# A helical minibinder against a Mammaliicoccus aminopeptidase P family protein

The starting design was a 69-residue minibinder that laid two helices against an aminopeptidase P family N-terminal domain-containing protein from Mammaliicoccus. The target sequence used may represent just one domain of that protein.

Target sequence: MILLNNRLKSVLCSNSLDYLLVTDFLNMYYLTGYQGRLGFCLISRLGKVYLCVPKHLKTQALRSDLNNYEYEVITYSTTAALFNDTNIISKGSILGFENNLPFYLFNLLKNISHIQLKNVSALMKGLRSIKSNDVIQ

Starting binder: GMAELRRLVRRLRRLSRTRKRLTKLAMRLQKEGNPSDKKIIAKLYEGVEIALIREEQTRIDIRAVLAAQ

Co-folded model of the target and the binder:
Amino acid sequence: MILLNNRLKSVLCSNSLDYLLVTDFLNMYYLTGYQGRLGFCLISRLGKVYLCVPKHLKTQALRSDLNNYEYEVITYSTTAALFNDTNIISKGSILGFENNLPFYLFNLLKNISHIQLKNVSALMKGLRSIKSNDVIQ
Amino acid sequence: GMAELRRLVRRLRRLSRTRKRLTKLAMRLQKEGNPSDKKIIAKLYEGVEIALIREEQTRIDIRAVLAAQ
């Protein structure tokens, strides 16, 4: 939805984020329809949504086609390989994350020297609260 | 069949045990705080991720076997 993408762009801009890392399965499902148990979404400053999954799970990610939003599937061998690729994640990038970031993933990311992590969990709660109960129910 | 399902369930349990072992070791080394362990700790968490990826593939395989019955 164009309105949600503009909202996400505003969040990224207001918090000086280059990317937003979404690991909450409700938010991932809302954005892409992805129902897998492994992977995450990256949202760029331009509001582009990337669904990132291990290569072995590409077919499951491609079958997530709810088409609620325009998104692209990216596959990775490991998370470290993805985030160390400066053609994908440029040097000096500020990456927002939520409190539900899996512990192993936090530990992998904190060792990547060219990115900076910023906790934005309170802001993500606000994003979900914009849904109208009358429109949805 | 049932033989394939039993093999897949054993594989999933084996992967889960490996992931838990690697996590425990990584967390113990982090608590000890020895700077020379930084590379080993990183490799342990890479191993945790690989196990998670393989566990999810194994769950997909289990669902496929069940759906074919």

Binder helix 2 supplied most of the interface. Its Y45, V48, E49 and L52 gathered around Y104, on a target helix that also presented F103, N107 and L108, and E49 reached across to the target's T78 and T79. Farther along, binder I53 and E56 met a patch formed by target R37, L38, P54 and L57, while binder R59 and R63 lay near the like charge of R37. From helix 1, M27 rested against target F103 and Q30 hydrogen-bonded to target N107.

All structures were predicted, and the effect of each mutation was inferred from those predictions rather than measured. Each variant was built on the current lead, initially the starting design, and compared with it. Mutations always refer to the binder.

## Helix 2 against the target's aromatic helix

The first variant was Y45L/Q57N. Binder Y45 had spread across target F103, Y104, N107 and L108, whereas binder Q57 had only grazed target H56. Computed binding went down sharply, and the binder could no longer be placed reliably. Losing the tyrosine's ring or hydroxyl may have mattered, but the two mutations arrived together and neither could be blamed alone.

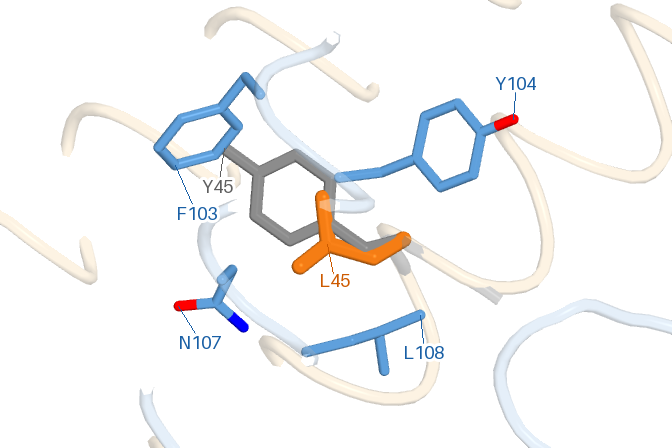
Y45L beside target F103, Y104, N107 and L108, with the old side chain in gray, the new one in orange and target residues in blue. Here and below, any dashes link polar atoms that lie close in one sampled model; the text goes by what most predictions agree on, which may be fewer bonds.

L52E put a carboxylate in place of a leucine that had leaned against target Y104. The mutation was predicted to be damaging. The glutamate kept contact with Y104 and hydrogen-bonded to it, but binder Y45 and E49 both lost touch with target L108. The new bond probably did not repay the cost of stripping water from a charge at a hydrophobic contact.

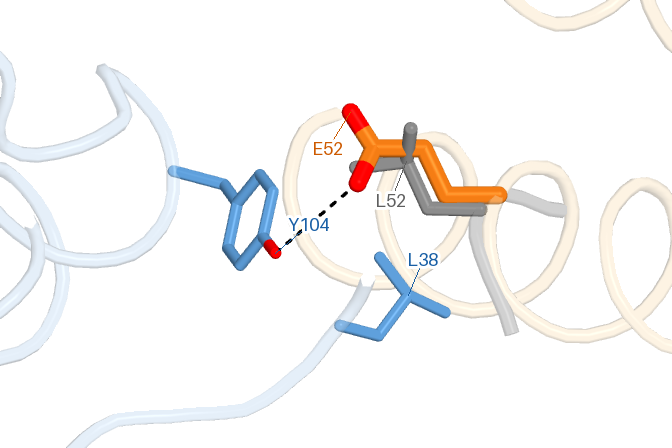
L52E with target L38 and Y104.

Y45S reduced the tyrosine covering target F103, Y104, N107 and L108 to a small hydroxyl side chain. The variant came out level in the prediction, and the starting design remained the lead. Serine still touched Y104 and L108 and formed a hydrogen bond to N107. Meanwhile, binder Q30 picked up target F103 and binder I41 met N107. The ring was therefore dispensable in the model, perhaps because the hydrogen bond and these neighbors made up for it.

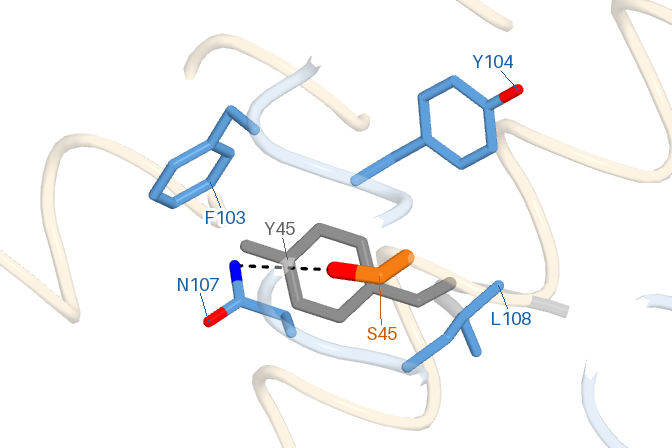
Y45S with target F103, Y104, N107 and L108.

## The middle and far end of helix 2

In E56Y, an aromatic ring replaced the glutamate lying against target R37 and L57. Computed binding hardly moved. The tyrosine retained both neighbors, added target L38 and hydrogen-bonded to the R37 backbone, while binder I50 reached target T78. These extra contacts brought no predicted benefit, and the mutation was not kept.

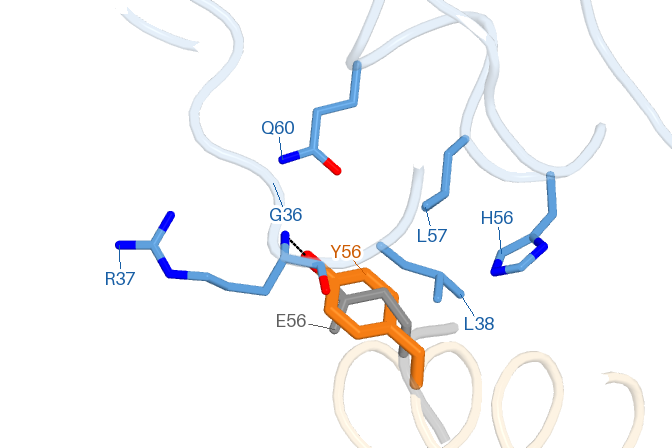
E56Y among target G36, R37, L38, H56, L57 and Q60.

I53E introduced a charge where the isoleucine had sat against target L38 and P54. A large predicted loss followed, with no dependable binding arrangement left to inspect. Leucine and proline side chains offer a carboxylate no hydrogen-bond partner, so this patch likely favored a nonpolar residue that could shield it from water.

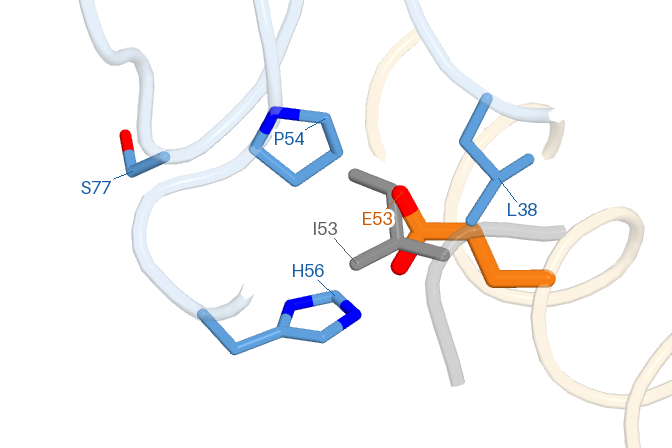
I53E with target L38, P54, H56 and S77.

L52K tried a positive charge in place of the leucine next to target Y104. It was predicted to diminish binding greatly, and the model did not settle on a trustworthy complex. Lysine can interact favorably with an aromatic ring, but there was no sign of such a benefit here. With both charges faring worse than leucine, position 52 appeared to need hydrophobic contact.

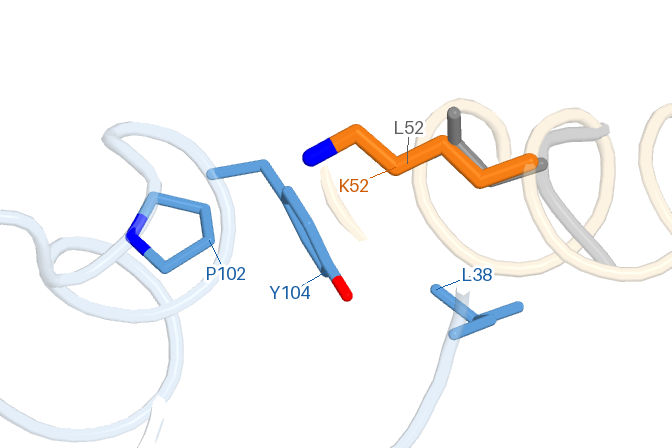
L52K near target L38, P102 and Y104, with the variant laid onto the earlier design's pose.

I60E changed an isoleucine that had only brushed target L57. The mutation was predicted to be tolerated, without improving on the current lead. The glutamate found no consistent partner on the target, although binder I50 gained contact with target T78. At the rim of the interface, the charge could presumably stay in water at little cost.

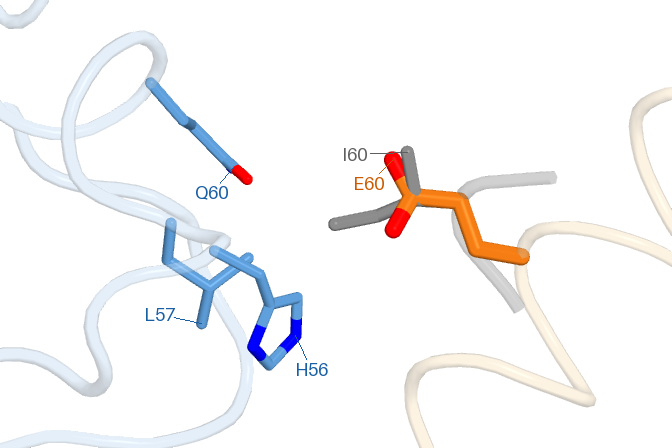
I60E near target H56, L57 and Q60.

E56Q removed the charge from the glutamate beside target R37 and L57 while preserving its size. The prediction showed essentially no change, so the lead stood. Glutamine lay against target L38 and L57 and no longer met R37, and binder E46 picked up target A80. As with the tyrosine, this suggested that a negative charge at position 56 contributed little, despite the nearby arginine.

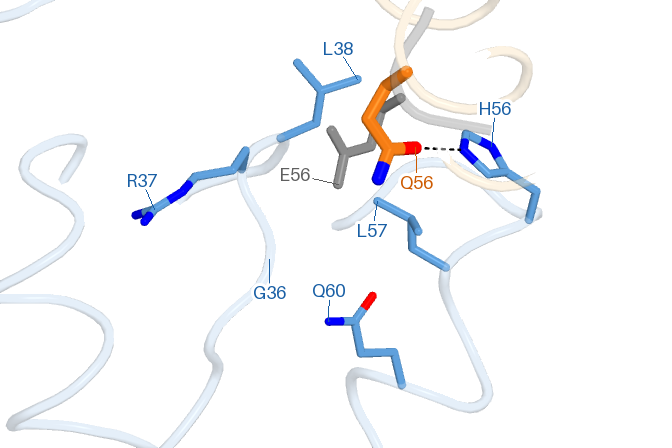
E56Q among target G36, R37, L38, H56, L57 and Q60.

## Around the target's threonine pair and Y104

E49L swapped a glutamate for a hydrophobic residue of similar bulk. Binder E49 had touched target T78, T79, Y104 and L108, hydrogen-bonding to both the backbone and the side chain of T79. The variant came out far behind in the prediction and had no credible docked position. Leucine could offer nonpolar surface but could not accept hydrogen bonds, which pointed to the T79 bonds as the likely missing piece.

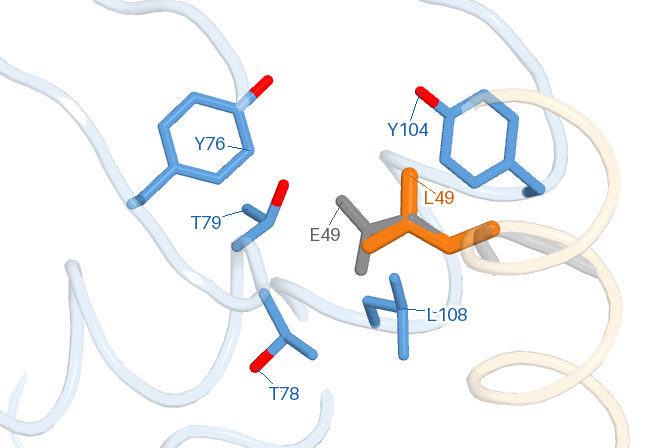
E49L near target Y76, T78, T79, Y104 and L108, with the variant laid onto the earlier design's pose.

E49G removed that side chain altogether, along with its reach to target T78, T79, Y104 and L108. Computed binding dropped steeply, and the binder's placement was again uncertain. Glycine could supply neither the hydrogen bonds nor the surrounding contacts, and it may also have loosened the helix.

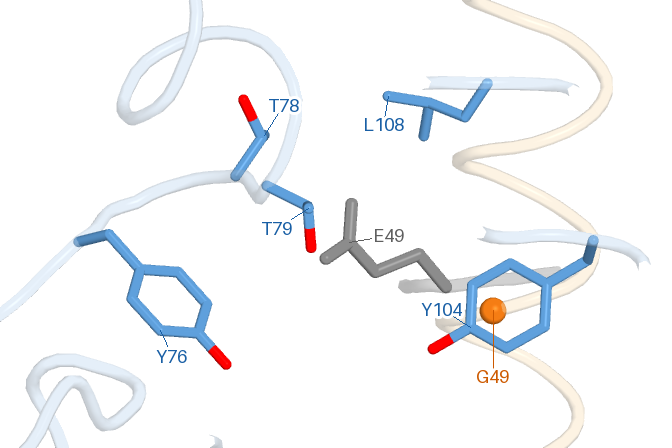
E49G with target Y76, T78, T79, Y104 and L108.

R13A/E49A paired two alanine mutations. Binder R13, in helix 1, had made no lasting contact with the target, while E49 held the hydrogen bonds to target T79. The pair was predicted to be severely damaging and yielded no reliable complex. An effect of R13A could not be excluded, but the result matched the single mutations at position 49. Because alanine favors helices, a missing carboxylate explained the series better than a loosened backbone did.

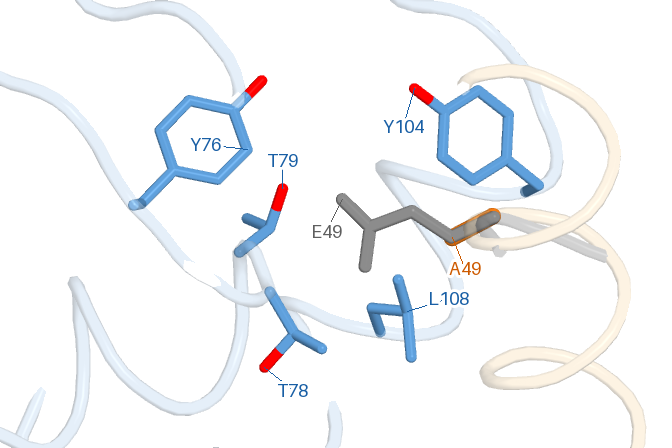
E49A near target Y76, T78, T79, Y104 and L108, with the variant laid onto the earlier design's pose.

Y45Q/V48G altered the tyrosine spanning target F103, Y104, N107 and L108, together with the valine resting on Y104. Here computed binding went down. Glutamine kept only F103 and Y104, glycine had no regular partner, and binder E49 lost target L108. Binder Q30 gained F103 and binder E46 touched and hydrogen-bonded to target T78, evidently without compensating. Thinner cover over Y104 and L108, or a glycine within the helix, could have caused the loss, though the mutations were not separated.

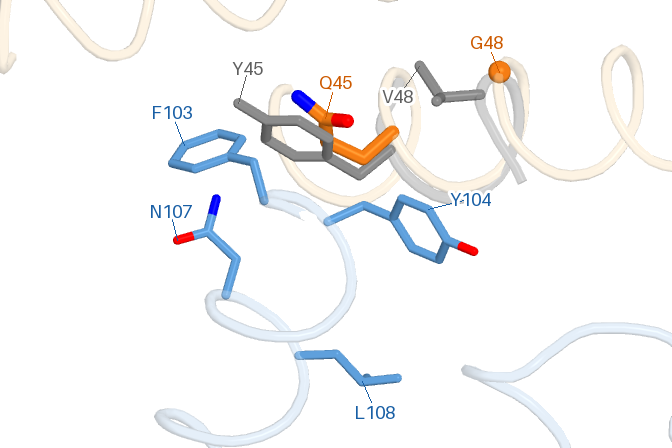
Y45Q/V48G with target F103, Y104, N107 and L108.

## Facing the target's H56 loop

I60Q placed a neutral amide where the isoleucine had skimmed target L57. The mutation was predicted to boost binding, and this variant became the current lead. The new glutamine made only glancing contact with target H56, L57 and the target's own Q60, while binder E56 now rested against H56. An uncharged polar group may have suited this exposed edge, but such light contacts did not fully explain the gain.

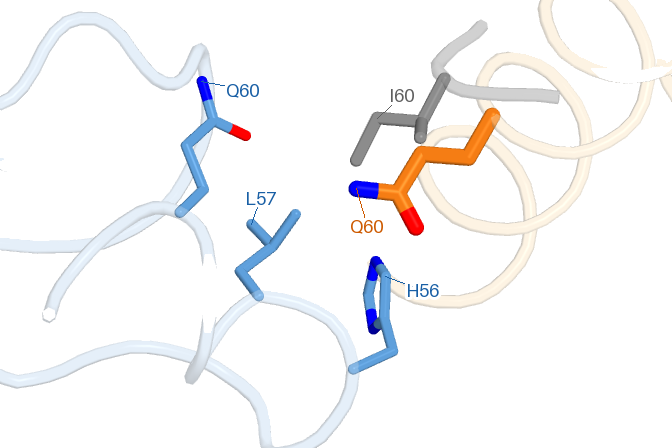
I60Q near target H56, L57 and Q60.

L52I/E56S came next. In the current lead, binder L52 touched target Y104, and binder E56 lay against target L38, H56 and L57. The result was a predicted gain, and both mutations were carried forward alongside I60Q. Isoleucine bridged target L38 and Y104, serine hydrogen-bonded to target H56, and binder Q60 formed a hydrogen bond to the H56 backbone. Binder A42 lost target N111, and binder Y45 lost target F103. The branched isoleucine may have filled the hydrophobic gap better, and the short serine may have let the helix approach the loop more closely. Neither was tried alone, so the credit belonged to the pair.

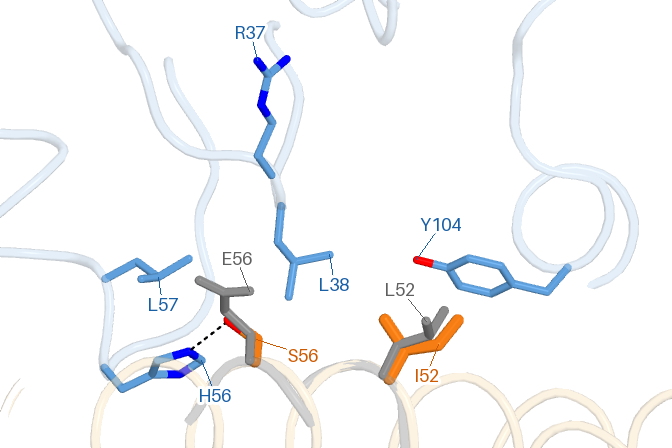
L52I/E56S with target R37, L38, H56, L57 and Y104.

## Along helix 2, from target N111 to H56

E46Q neutralized a glutamate that only just reached target L108. Predicted binding stayed about where it was, and the mutation was set aside. Glutamine made the same faint contact, consistent with a peripheral position where charge mattered little.

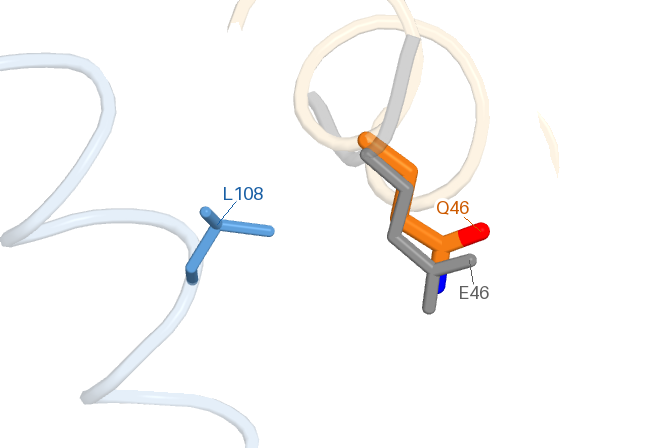
E46Q beside target L108.

K38S/Y45D changed a lysine at the fringe of target N111 and the tyrosine that now lay over target Y104, N107 and L108. This variant fell well behind in the prediction. Serine 38 had no sustained contact with the target. Aspartate touched Y104 and N107 and hydrogen-bonded to N107 but gave up L108, while binder Q30 gained target F103. Serine at position 45 had made a similar hydrogen bond without penalty in the starting design, so a charge on this largely nonpolar surface was a plausible culprit. K38S might also have contributed.

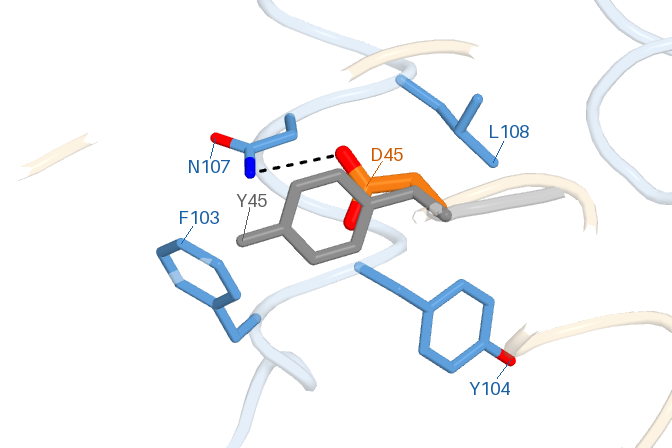
Y45D with target F103, Y104, N107 and L108.

Y45W/E49Y installed larger aromatic residues at two central positions. Binder Y45 had covered target Y104, N107 and L108, and binder E49 had touched target T78, T79, Y104 and L108 while hydrogen-bonding to T79. The predicted loss was large, and the binder shifted to a different pose. Tryptophan now met target Y30 and R128, with a hydrogen bond to the R128 backbone, while the new tyrosine lay against target F25 and L26. Added bulk and the absent carboxylate probably made the original site unfavorable, though their shares could not be told apart.

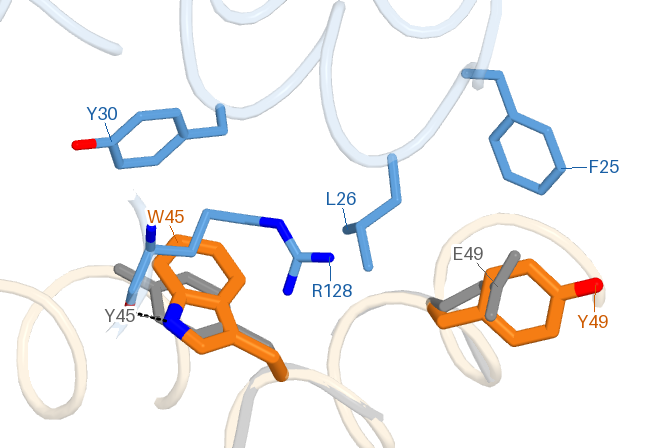
Y45W/E49Y with target F25, L26, Y30 and R128, showing the old binder laid onto the new pose.

V48I/Q60E enlarged the valine against target Y104 and put a charge on the binder glutamine that hydrogen-bonded to the target H56 backbone. The combination was predicted to be tolerated but offered no advantage, leaving the lead unchanged. Isoleucine kept the Y104 contact, while glutamate lost the hydrogen bond and lay against target L57. Either both mutations were nearly neutral or their effects cancelled, so the bond from position 60 could not be called essential.

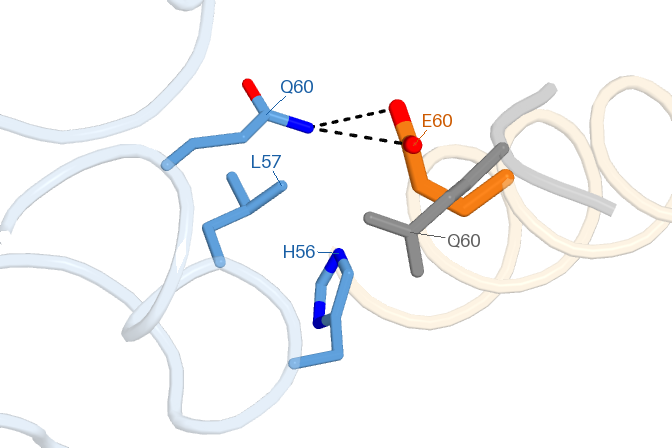
Q60E near target H56, L57 and Q60.

## What the target favors

The best design overall carried L52I/E56S/I60Q. It came out far ahead of the starting design in predicted binding, and its interface was modelled with confidence.

Final binder: GMAELRRLVRRLRRLSRTRKRLTKLAMRLQKEGNPSDKKIIAKLYEGVEIAIIRESQTRQDIRAVLAAQ

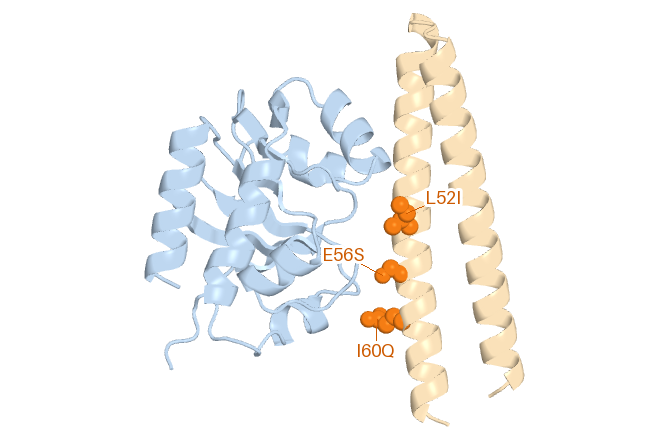
The whole final complex, with the target in pale blue, the binder in pale orange and side chains that differ from the start as orange spheres.

The predictions favored an anchoring glutamate at binder position 49, hydrogen-bonded to the backbone and side chain of target T79. Every variant that replaced it suffered a large predicted loss. Beside it, they favored nonpolar side chains: valine or isoleucine at 48 against target Y104, isoleucine at 52 between target L38 and Y104, and isoleucine at 53 against target P54. Position 45 accepted tyrosine or serine, both of which reached target Y104, N107 and L108. Binder M27 and Q30 kept their contacts with target F103 and N107 but were never varied.

At the target's H56 loop, the best predicted arrangement used neutral polar residues, with binder S56, Q57 and Q60 all hydrogen-bonding to that residue. Positions 56 and 60 were nevertheless forgiving, as was 46.

The predictions argued most clearly against removing the carboxylate at 49 or placing a charge at 52 or 53. Paired mutations also cast doubt on glycine at 48 and on leucine, glutamine, aspartate or tryptophan at 45, although none of those was tested alone.